# An antibody Fv against a response regulator

The target was a response regulator, a member of the protein family that relays signals in bacterial two-component systems. The site lay across two helical stretches and the loops beside them, where exposed hydrophobic side chains sat among charged ones.

Target sequence: MHPESRPHTCNLLLVEDQFDLANLMEQALQQEGDQVTHAYSVFDALELLDTRQFDGAVLDVELRDGVVFPVADRLAELGVPYLFVSAVYDQLVPARHRGAPFVAKPFHLEKLQRAVQHAISGSRATGSAGPDSSPRNQTPPRKTC

Starting Fv: VH: QVQLQESGPGLVKPSETLSLTCTVSGLPKSSRMVHWVRQAPGKGLEWLGVILAPEYSYYNTPFTSRLTISVDTSKNQFSLKLSSVTAADTAVYYCARIEDSGLKHWGQGTLVTVSS VL: EIVLTQSPDFQSVTPKEKVTITCRASQSVRIFLHWYQQKPDQSPKLLIKHATELQSGIPSRFSGSGSGTDFTLTINSLEAEDAATYYCQQSKNYILTFGQGTKLEIK

Predicted structure:
């Protein structure tokens, strides 16, 4: 039935308020073996960060209850890697978060999967971070997930 | 389980500043988010504002010039200050938290009376 | 600002009757409408989230319906313990608002 040992999975937070897009993104990330918890708002995301543990997060920049940056600030405080998804270029992203990966809308779901693997699941041996990173103490490599 | 408790003086003189504290306990990590709601005697619920982070607060429009919500993250303690109070600010004041999209966790409330 | 208008403001009801309370939003709040019960000298209690989702521990005689601008809370076969004030509340954006409340009393 399930005799195989569980793969190491990441617990991901997905913050996206468009239902159809959120469902597609969640399904794409679950295909990679990750578990996804979805928040439709900044308020819900912050409550989840207060009460649960996550290995990474995918953040839509613009949400119905404001911009996502309070969530990104909390993730940085917690040492949880994150990336942004947005229709706008990263000029709107505060300098303190510009080291985080950015996926422009519209995007092919495979691009999202690769971005998450690189930025959040990417403590694998290859693809060491570039020689220079933002001074904002962007997260160290992840392991196991 | 998460618990909230309001505290502060029950009587404030007109034109002074109303100052309240909300303590949040029962969370695995210190929190950055709480909502404030008040209710004048015999009246309905009125949302005052929310703090999301030390530098991110949103206030209901009538209160933007008088209301300050802040957090001491080391104590998991939130403060509300409302300046230049009048009798119209007499109310029970609640702090509350969202869970699963709704305001699920409420303090017991504290009555503040504005009177000379 | 999104204004929520409840009807009625007050209703005196007989036990076992069906009670309907409405909430109308000044603009669409999609499904982000929630219902609360408040008894005298108590904090509000969340009954229904997202217009229709009944909270754990809330009796099944409570139900919610609607989306967009028009929402309804229904109590089928009212019980004496349901005498309380009921509020709708929207969370469509970062400014939350409540309806003015509907007080139910037992005849």
């Amino acid at each position: 039935m399930h005799p195989e040992s569980r793969p190491h999975t990441c617990n991901l937070l997905l913050v996206e308020d468009q239902f159809d897009l959120a469902n597609l993104m969640e399904q794409a990330l679950q295909q990679e073996g990750d578990q996804v918890t979805h928040a439709y708002s900044v308020f819900d995301a912050l409550e989840l960060l207060d009460t649960r543990q996550f290995d990474g997060a995918v953040l839509d920049v613009e949400l119905r209850d404001g911009v996502v940056f309070p969530v990104a600030d909390r993730l940085a405080e917690l040492g949880v890697p994150y990336l942004f998804v947005s229709a706008v270029y990263d000029q709107l992203v505060p300098a303190r978060h510009r080291g985080a990966p950015f996926v422009a809308k519209p995007f092919h779901l495979e691009k999202l999967q690769r971005a998450v693997q690189h930025a959040i699941s990417g403590s694998r041996a290859t693809g060491s971070a570039g020689p220079d990173s933002s001074p904002r103490n962007q997260t160290p490599p992840r392991k196991t997930c | 389980q998460v618990q909230l408790q309001e505290s502060g003086p029950g009587l404030v003189k007109p034109s002074e500043t109303l100052s309240l504290t909300c303590t949040v306990s029962g969370l695995p990590k210190s929190s950055r988010m709480v909502h404030w709601v008040r209710q004048a005697p015999g009246k309905g619920l009125e949302w005052l504002g929310v703090i999301l982070a030390p530098e991110y607060s949103y206030y209901n429009t009538p209160f933007t010039s008088r209301l300050t919500i802040s957090v001491d993250t080391s104590k998991n303690q939130f403060s509300l200050k409302l300046s230049s109070v009048t009798a119209a600010d007499t109310a029970v004041y609640y702090c509350a938290r969202i869970e699963d999209s709704g305001l699920k966790h409420w303090g017991q409330g504290t009555l503040v009376t504005v009177s000379s | 600002e999104i204004v929520l208008t409840q009807s009625p403001d007050f209703q005196s009801v007989t036990p076992k009757e069906k009670v309907t309370i409405t909430c109308r939003a000044s603009q669409s709040v999609r499904i982000f409408l929630h219902w609360y019960q408040q008894k005298p000298d108590q904090s509000p209690k969340l009954l229904i989230k997202h217009a229709t989702e009944l909270q754990s521990g809330i009796p099944s005689r409570f139900s919610g319906s609607g989306s967009g601008t028009d929402f309804t809370l229904t109590i089928n076969s009212l019980e004496a313990e349901d005498a309380a004030t009921y509020y709708c509340q929207q969370s469509k954006n970062y400014i939350l608002t409540f309806g003015q409340g509907t007080k139910l009393e037992i005849k």

Binder residues carry the prefix H: for the heavy chain or L: for the light chain, and target residues have no prefix. Numbering is sequential along each chain and follows no antibody scheme. All structures and outcomes were computed, and none was checked by experiment.

The heavy chain faced the helix bearing F43, L46, E47 and D50, along with R74 and E77 on the neighboring helix. The light chain lay over F19 and the loop containing R64 and D65. Each mutant carried a single swap and was compared with its parent, the best design up to that point.

## CDR-H1 at the helix end and CDR-L3 at the loop

The swap H:K29R, in CDR-H1, was predicted to strengthen binding. The lysine had hydrogen-bonded to the backbone of L49 and R52, where the helix gave way to a loop, and had rested against L78. Arginine kept those hydrogen bonds and leaned on D50 instead. Helix ends often expose carbonyl oxygens, and the broad guanidinium group probably engaged them better than the amine of lysine did. This mutant became the parent.

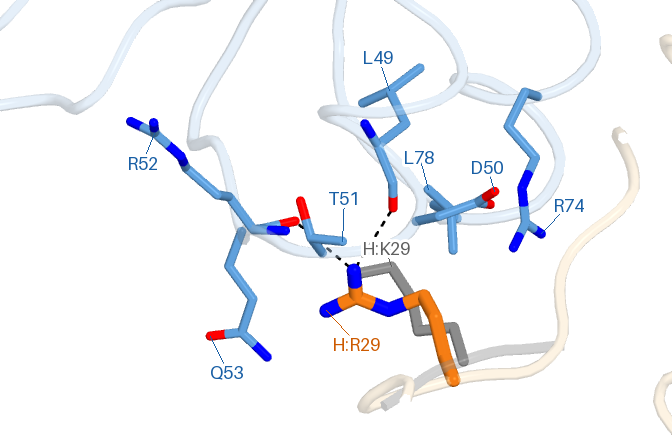
H:K29R beside L49, D50, R52 and L78, with the old side chain in gray, the new one in orange and the target residues in blue. Only one of the repeated predictions is pictured each time, with dashes for its possible hydrogen bonds; a bond that most other predictions lack is treated as absent in the text.

In CDR-L3, L:K92Q was superior by the score and was also carried forward. Both residues hydrogen-bonded to R64 through their own backbone, so the side chain brought no new contact, and elsewhere H:I98 slipped off F43. The benefit may have come from removing a positive charge near R64, although the contacts alone did not establish this.

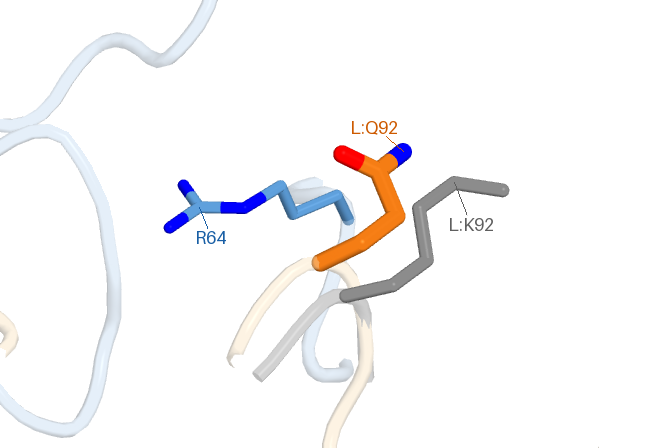
The L:K92Q swap next to target residue R64.

A large loss of binding was predicted for H:R29V. In the model of this parent, the arginine bonded to the backbone of D50 as well as to that of L49 and R52. Valine still touched D50, but its short, nonpolar side chain could donate no hydrogen bonds. Their loss probably outweighed a new contact between L:Y94 and F43, and the parent was retained.

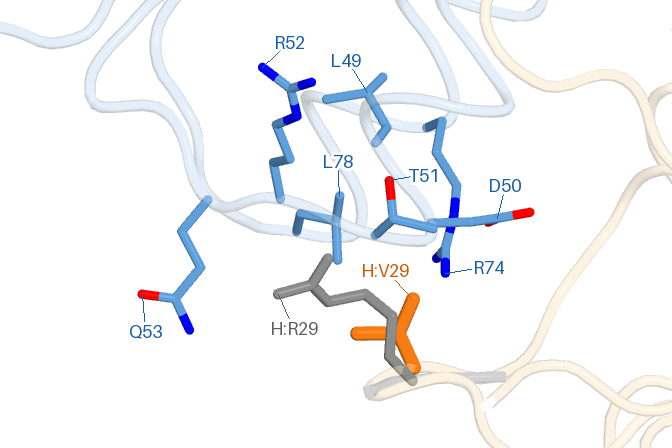
H:R29V at the helix end, with L49, D50 and R52 among the target residues shown.

The neighboring swap H:P28H was far inferior by the score. Proline had nestled against D50 and T51, whereas histidine found no stable partner on the target. Because proline restricts the backbone, it may also have helped to hold CDR-H1 in shape. Added contacts of H:R29 with L78 and H:E99 with E47 did not compensate, and the proline stayed.

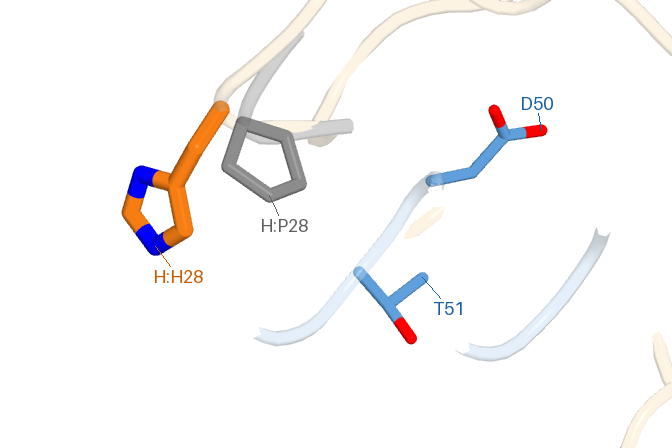
H:P28H opposite target residues D50 and T51.

Back in CDR-L3, L:Y94K was predicted to boost binding. Tyrosine and lysine each lay against D65, and in the mutant H:Y58 also reached F43. A positive side chain plausibly suited the acidic D65 better than an aromatic ring did, though no salt bridge appeared in the model. The new parent thus carried H:K29R, L:K92Q and L:Y94K.

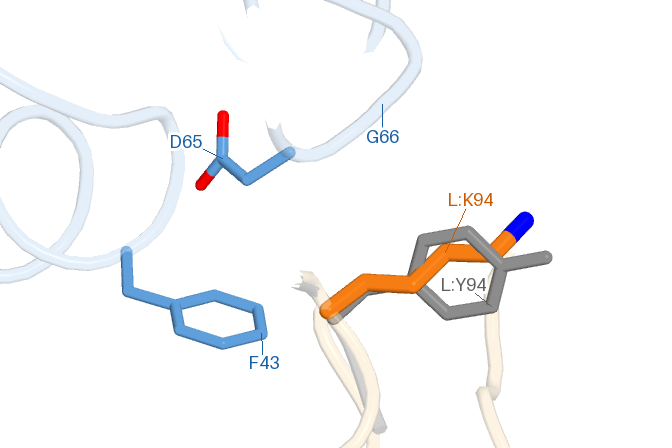
L:Y94K with target residues F43, D65 and G66.

## The heavy chain across the helices

With H:R32I, in CDR-H1, binding was predicted to weaken. The arginine had formed a salt bridge with E77 while lying against the similarly charged R74. Isoleucine preserved the packing with R74 and removed the possible repulsion, but it gave up the salt bridge, and H:R29 lost its bond to the D50 backbone. Pairing with E77 was apparently worth the nearness of a like charge. The swap was dropped.

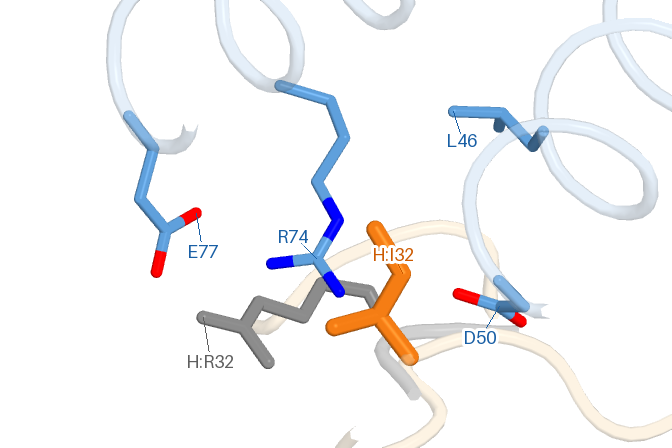
H:R32I among L46, D50, R74 and E77 of the target.

The CDR-H3 mutant H:I98L was inferior to the parent by the score and was set aside. Isoleucine was again in contact with F43 in this parent, and leucine met the same ring. The differences lay farther away: H:P28 left D50, L:Q92 lost its bond to R64, and H:R29 came near the positive R74. In exchange, H:Y56 bonded to D73 and H:E99 was no longer close to the charge of E47. Moving the branch point of the side chain may have subtly altered how the whole Fv sat.

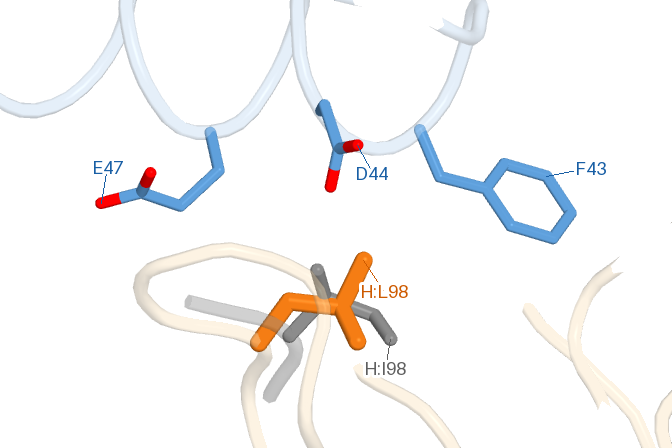
H:I98L facing target residues F43, D44 and E47.

One position earlier, H:R97Y was predicted to diminish binding. Arginine had made a salt bridge with D50, whereas tyrosine hydrogen-bonded to D50 and lay across both it and E47. D50 also lost its contact with H:P28 and its backbone bond with H:R29. On this acidic stretch of helix, a neutral hydrogen bond and extra packing seemed a poor substitute for a positive charge, and H:R97 remained.

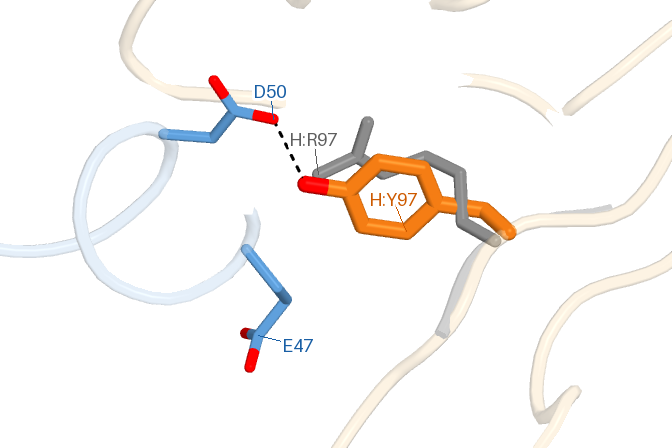
H:R97Y beside the acidic target residues E47 and D50.

In CDR-H1, H:R29S fell far below the parent by the score and was not kept. Serine bonded to the backbone of D50 but no longer to that of L49 or R52. Its neighbors loosened too, as H:P28 and H:S31 both lost their contacts with D50, although H:Y56 gained a bond to D73. Polarity alone appeared insufficient when the side chain was too short to span the helix end.

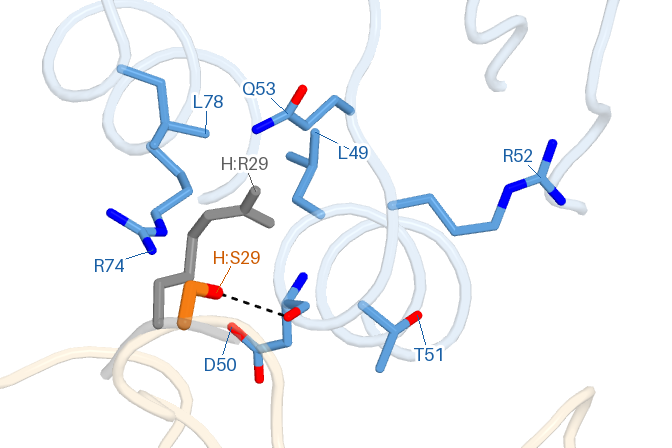
H:R29S near the target segment from L49 to Q53.

H:R29Q was also predicted to weaken binding, though less severely. Glutamine retained the backbone bonds to L49 and R52, but lost the hydrogen bond and packing that arginine had made with D50. H:P28 left D50 as well, and gains at H:Y56, H:R97 and L:L96 did not make up the difference. A fairly long hydrogen-bond donor seemed able to do part of the job of arginine, which stayed in the parent.

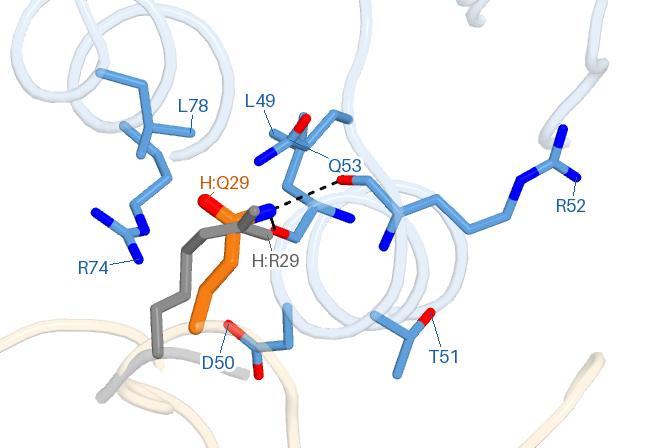
H:R29Q with L49, D50, R52 and nearby target residues.

## CDR-L3 at the edge of the site

Predicted binding was essentially unchanged by L:N93D. Asparagine had only grazed D65, and aspartate made similarly faint contact with R64 and D65. The position was probably too peripheral for an added negative charge to matter, and the parent stood.

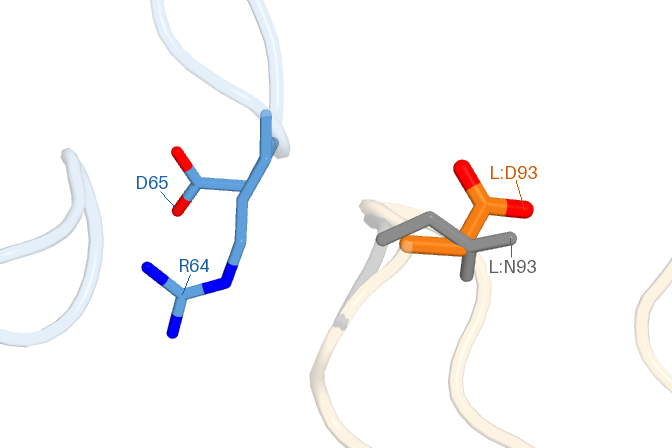
L:N93D alongside target loop residues R64 and D65.

The opposite charge, introduced by L:N93R, likewise scored about level with the parent. Arginine lay more firmly against D65 than asparagine had, and the backbone of L:K94 gained a hydrogen bond to D65. However, the new charge also sat close to R64. These effects may have canceled, or the position may simply have contributed little. Asparagine was retained.

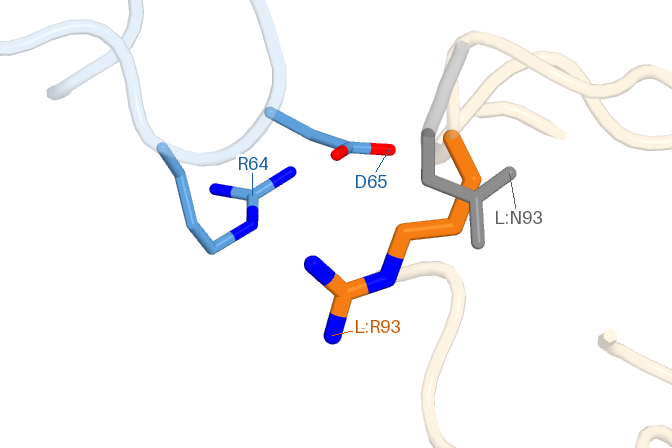
L:N93R shown with R64 and D65 of the target.

## CDR-H3 and CDR-H1 along the F43 helix

Weaker binding was predicted for H:I98M, which was not carried forward. Methionine contacted F43 just as isoleucine had, while H:P28 lost its contact with D50. Since leucine had also reached the ring and still fallen short, hydrophobicity did not seem to be the whole requirement. The compact, beta-branched shape of isoleucine may have fitted best, although the local contacts did not distinguish the three residues.

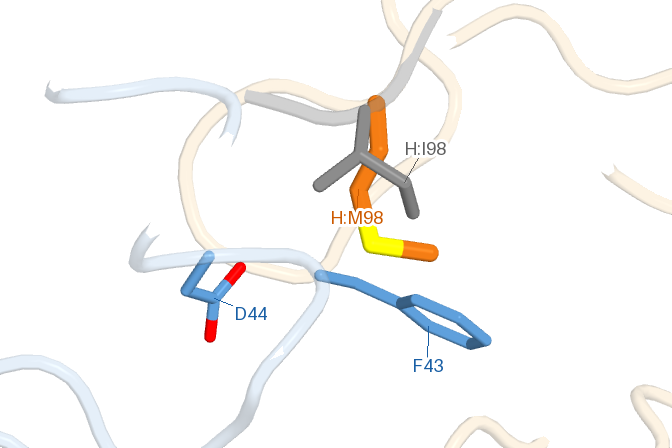
H:I98M next to target residues F43 and D44.

H:R29I was predicted to diminish binding greatly, leaving the parent in place. Isoleucine rested on D50 and formed a main-chain hydrogen bond with the D50 backbone, but the bonds to L49 and R52 disappeared and H:P28 left D50. New contacts of H:Y56 with D73 and L:L96 with F43 did not offset this. Like valine and serine, isoleucine failed to bond to L49 and R52, which probably explained why all three fared worse than glutamine.

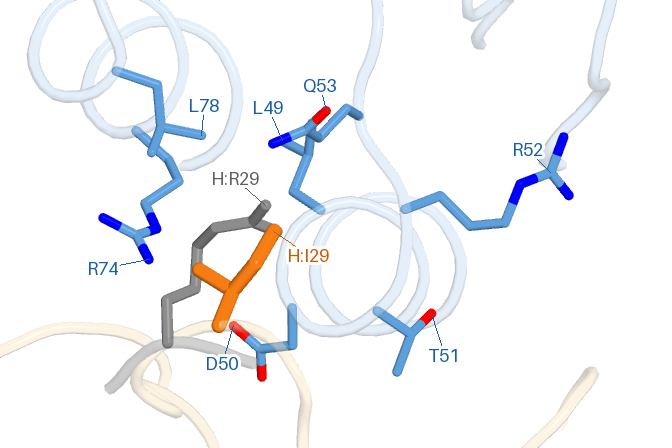
H:R29I at the target helix end formed around L49, D50 and T51.

## The interface as a whole

The best design combined H:K29R, L:K92Q and L:Y94K. It was far superior to the starting Fv by the score, and its interface was predicted with confidence.

Final Fv: VH: QVQLQESGPGLVKPSETLSLTCTVSGLPRSSRMVHWVRQAPGKGLEWLGVILAPEYSYYNTPFTSRLTISVDTSKNQFSLKLSSVTAADTAVYYCARIEDSGLKHWGQGTLVTVSS VL: EIVLTQSPDFQSVTPKEKVTITCRASQSVRIFLHWYQQKPDQSPKLLIKHATELQSGIPSRFSGSGSGTDFTLTINSLEAEDAATYYCQQSQNKILTFGQGTKLEIK

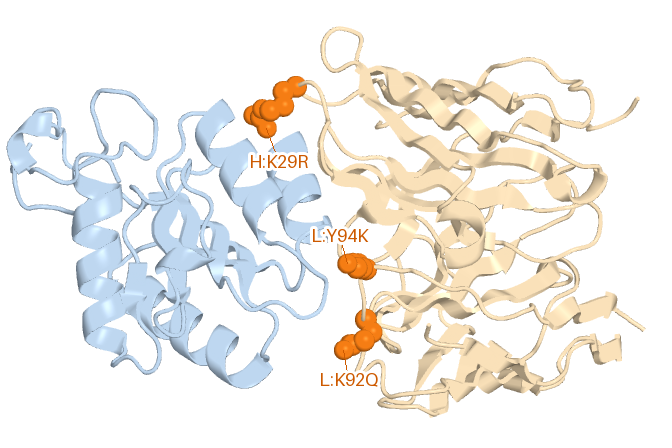
The final complex, with the target in pale blue, the binder in pale orange and the side chains that differ from the start as orange spheres.

The predictions favored a binder that engaged the helix end around D50. This called for a long hydrogen-bond donor at H:29, best of all arginine, to reach the backbone of L49, D50 and R52. Proline was preferred beside it at H:28, as were arginines at H:97 and H:32 to pair with D50 and E77.

The hydrophobic center of the modelled interface was F43, surrounded by H:M33, H:H35, H:V50, H:L52, H:Y58 and H:I98. Only H:98 was varied, and isoleucine outperformed both leucine and methionine there. Along the R64 and D65 loop, the predictions favored neutral glutamine over lysine at L:92 and lysine over tyrosine at L:94, while L:93 tolerated either charge.

The swaps most worth avoiding, by these predictions, were short or nonpolar side chains at H:29 and histidine at H:28. Next came those that gave up a salt bridge, even when they removed a like-charge neighbor or added packing in return.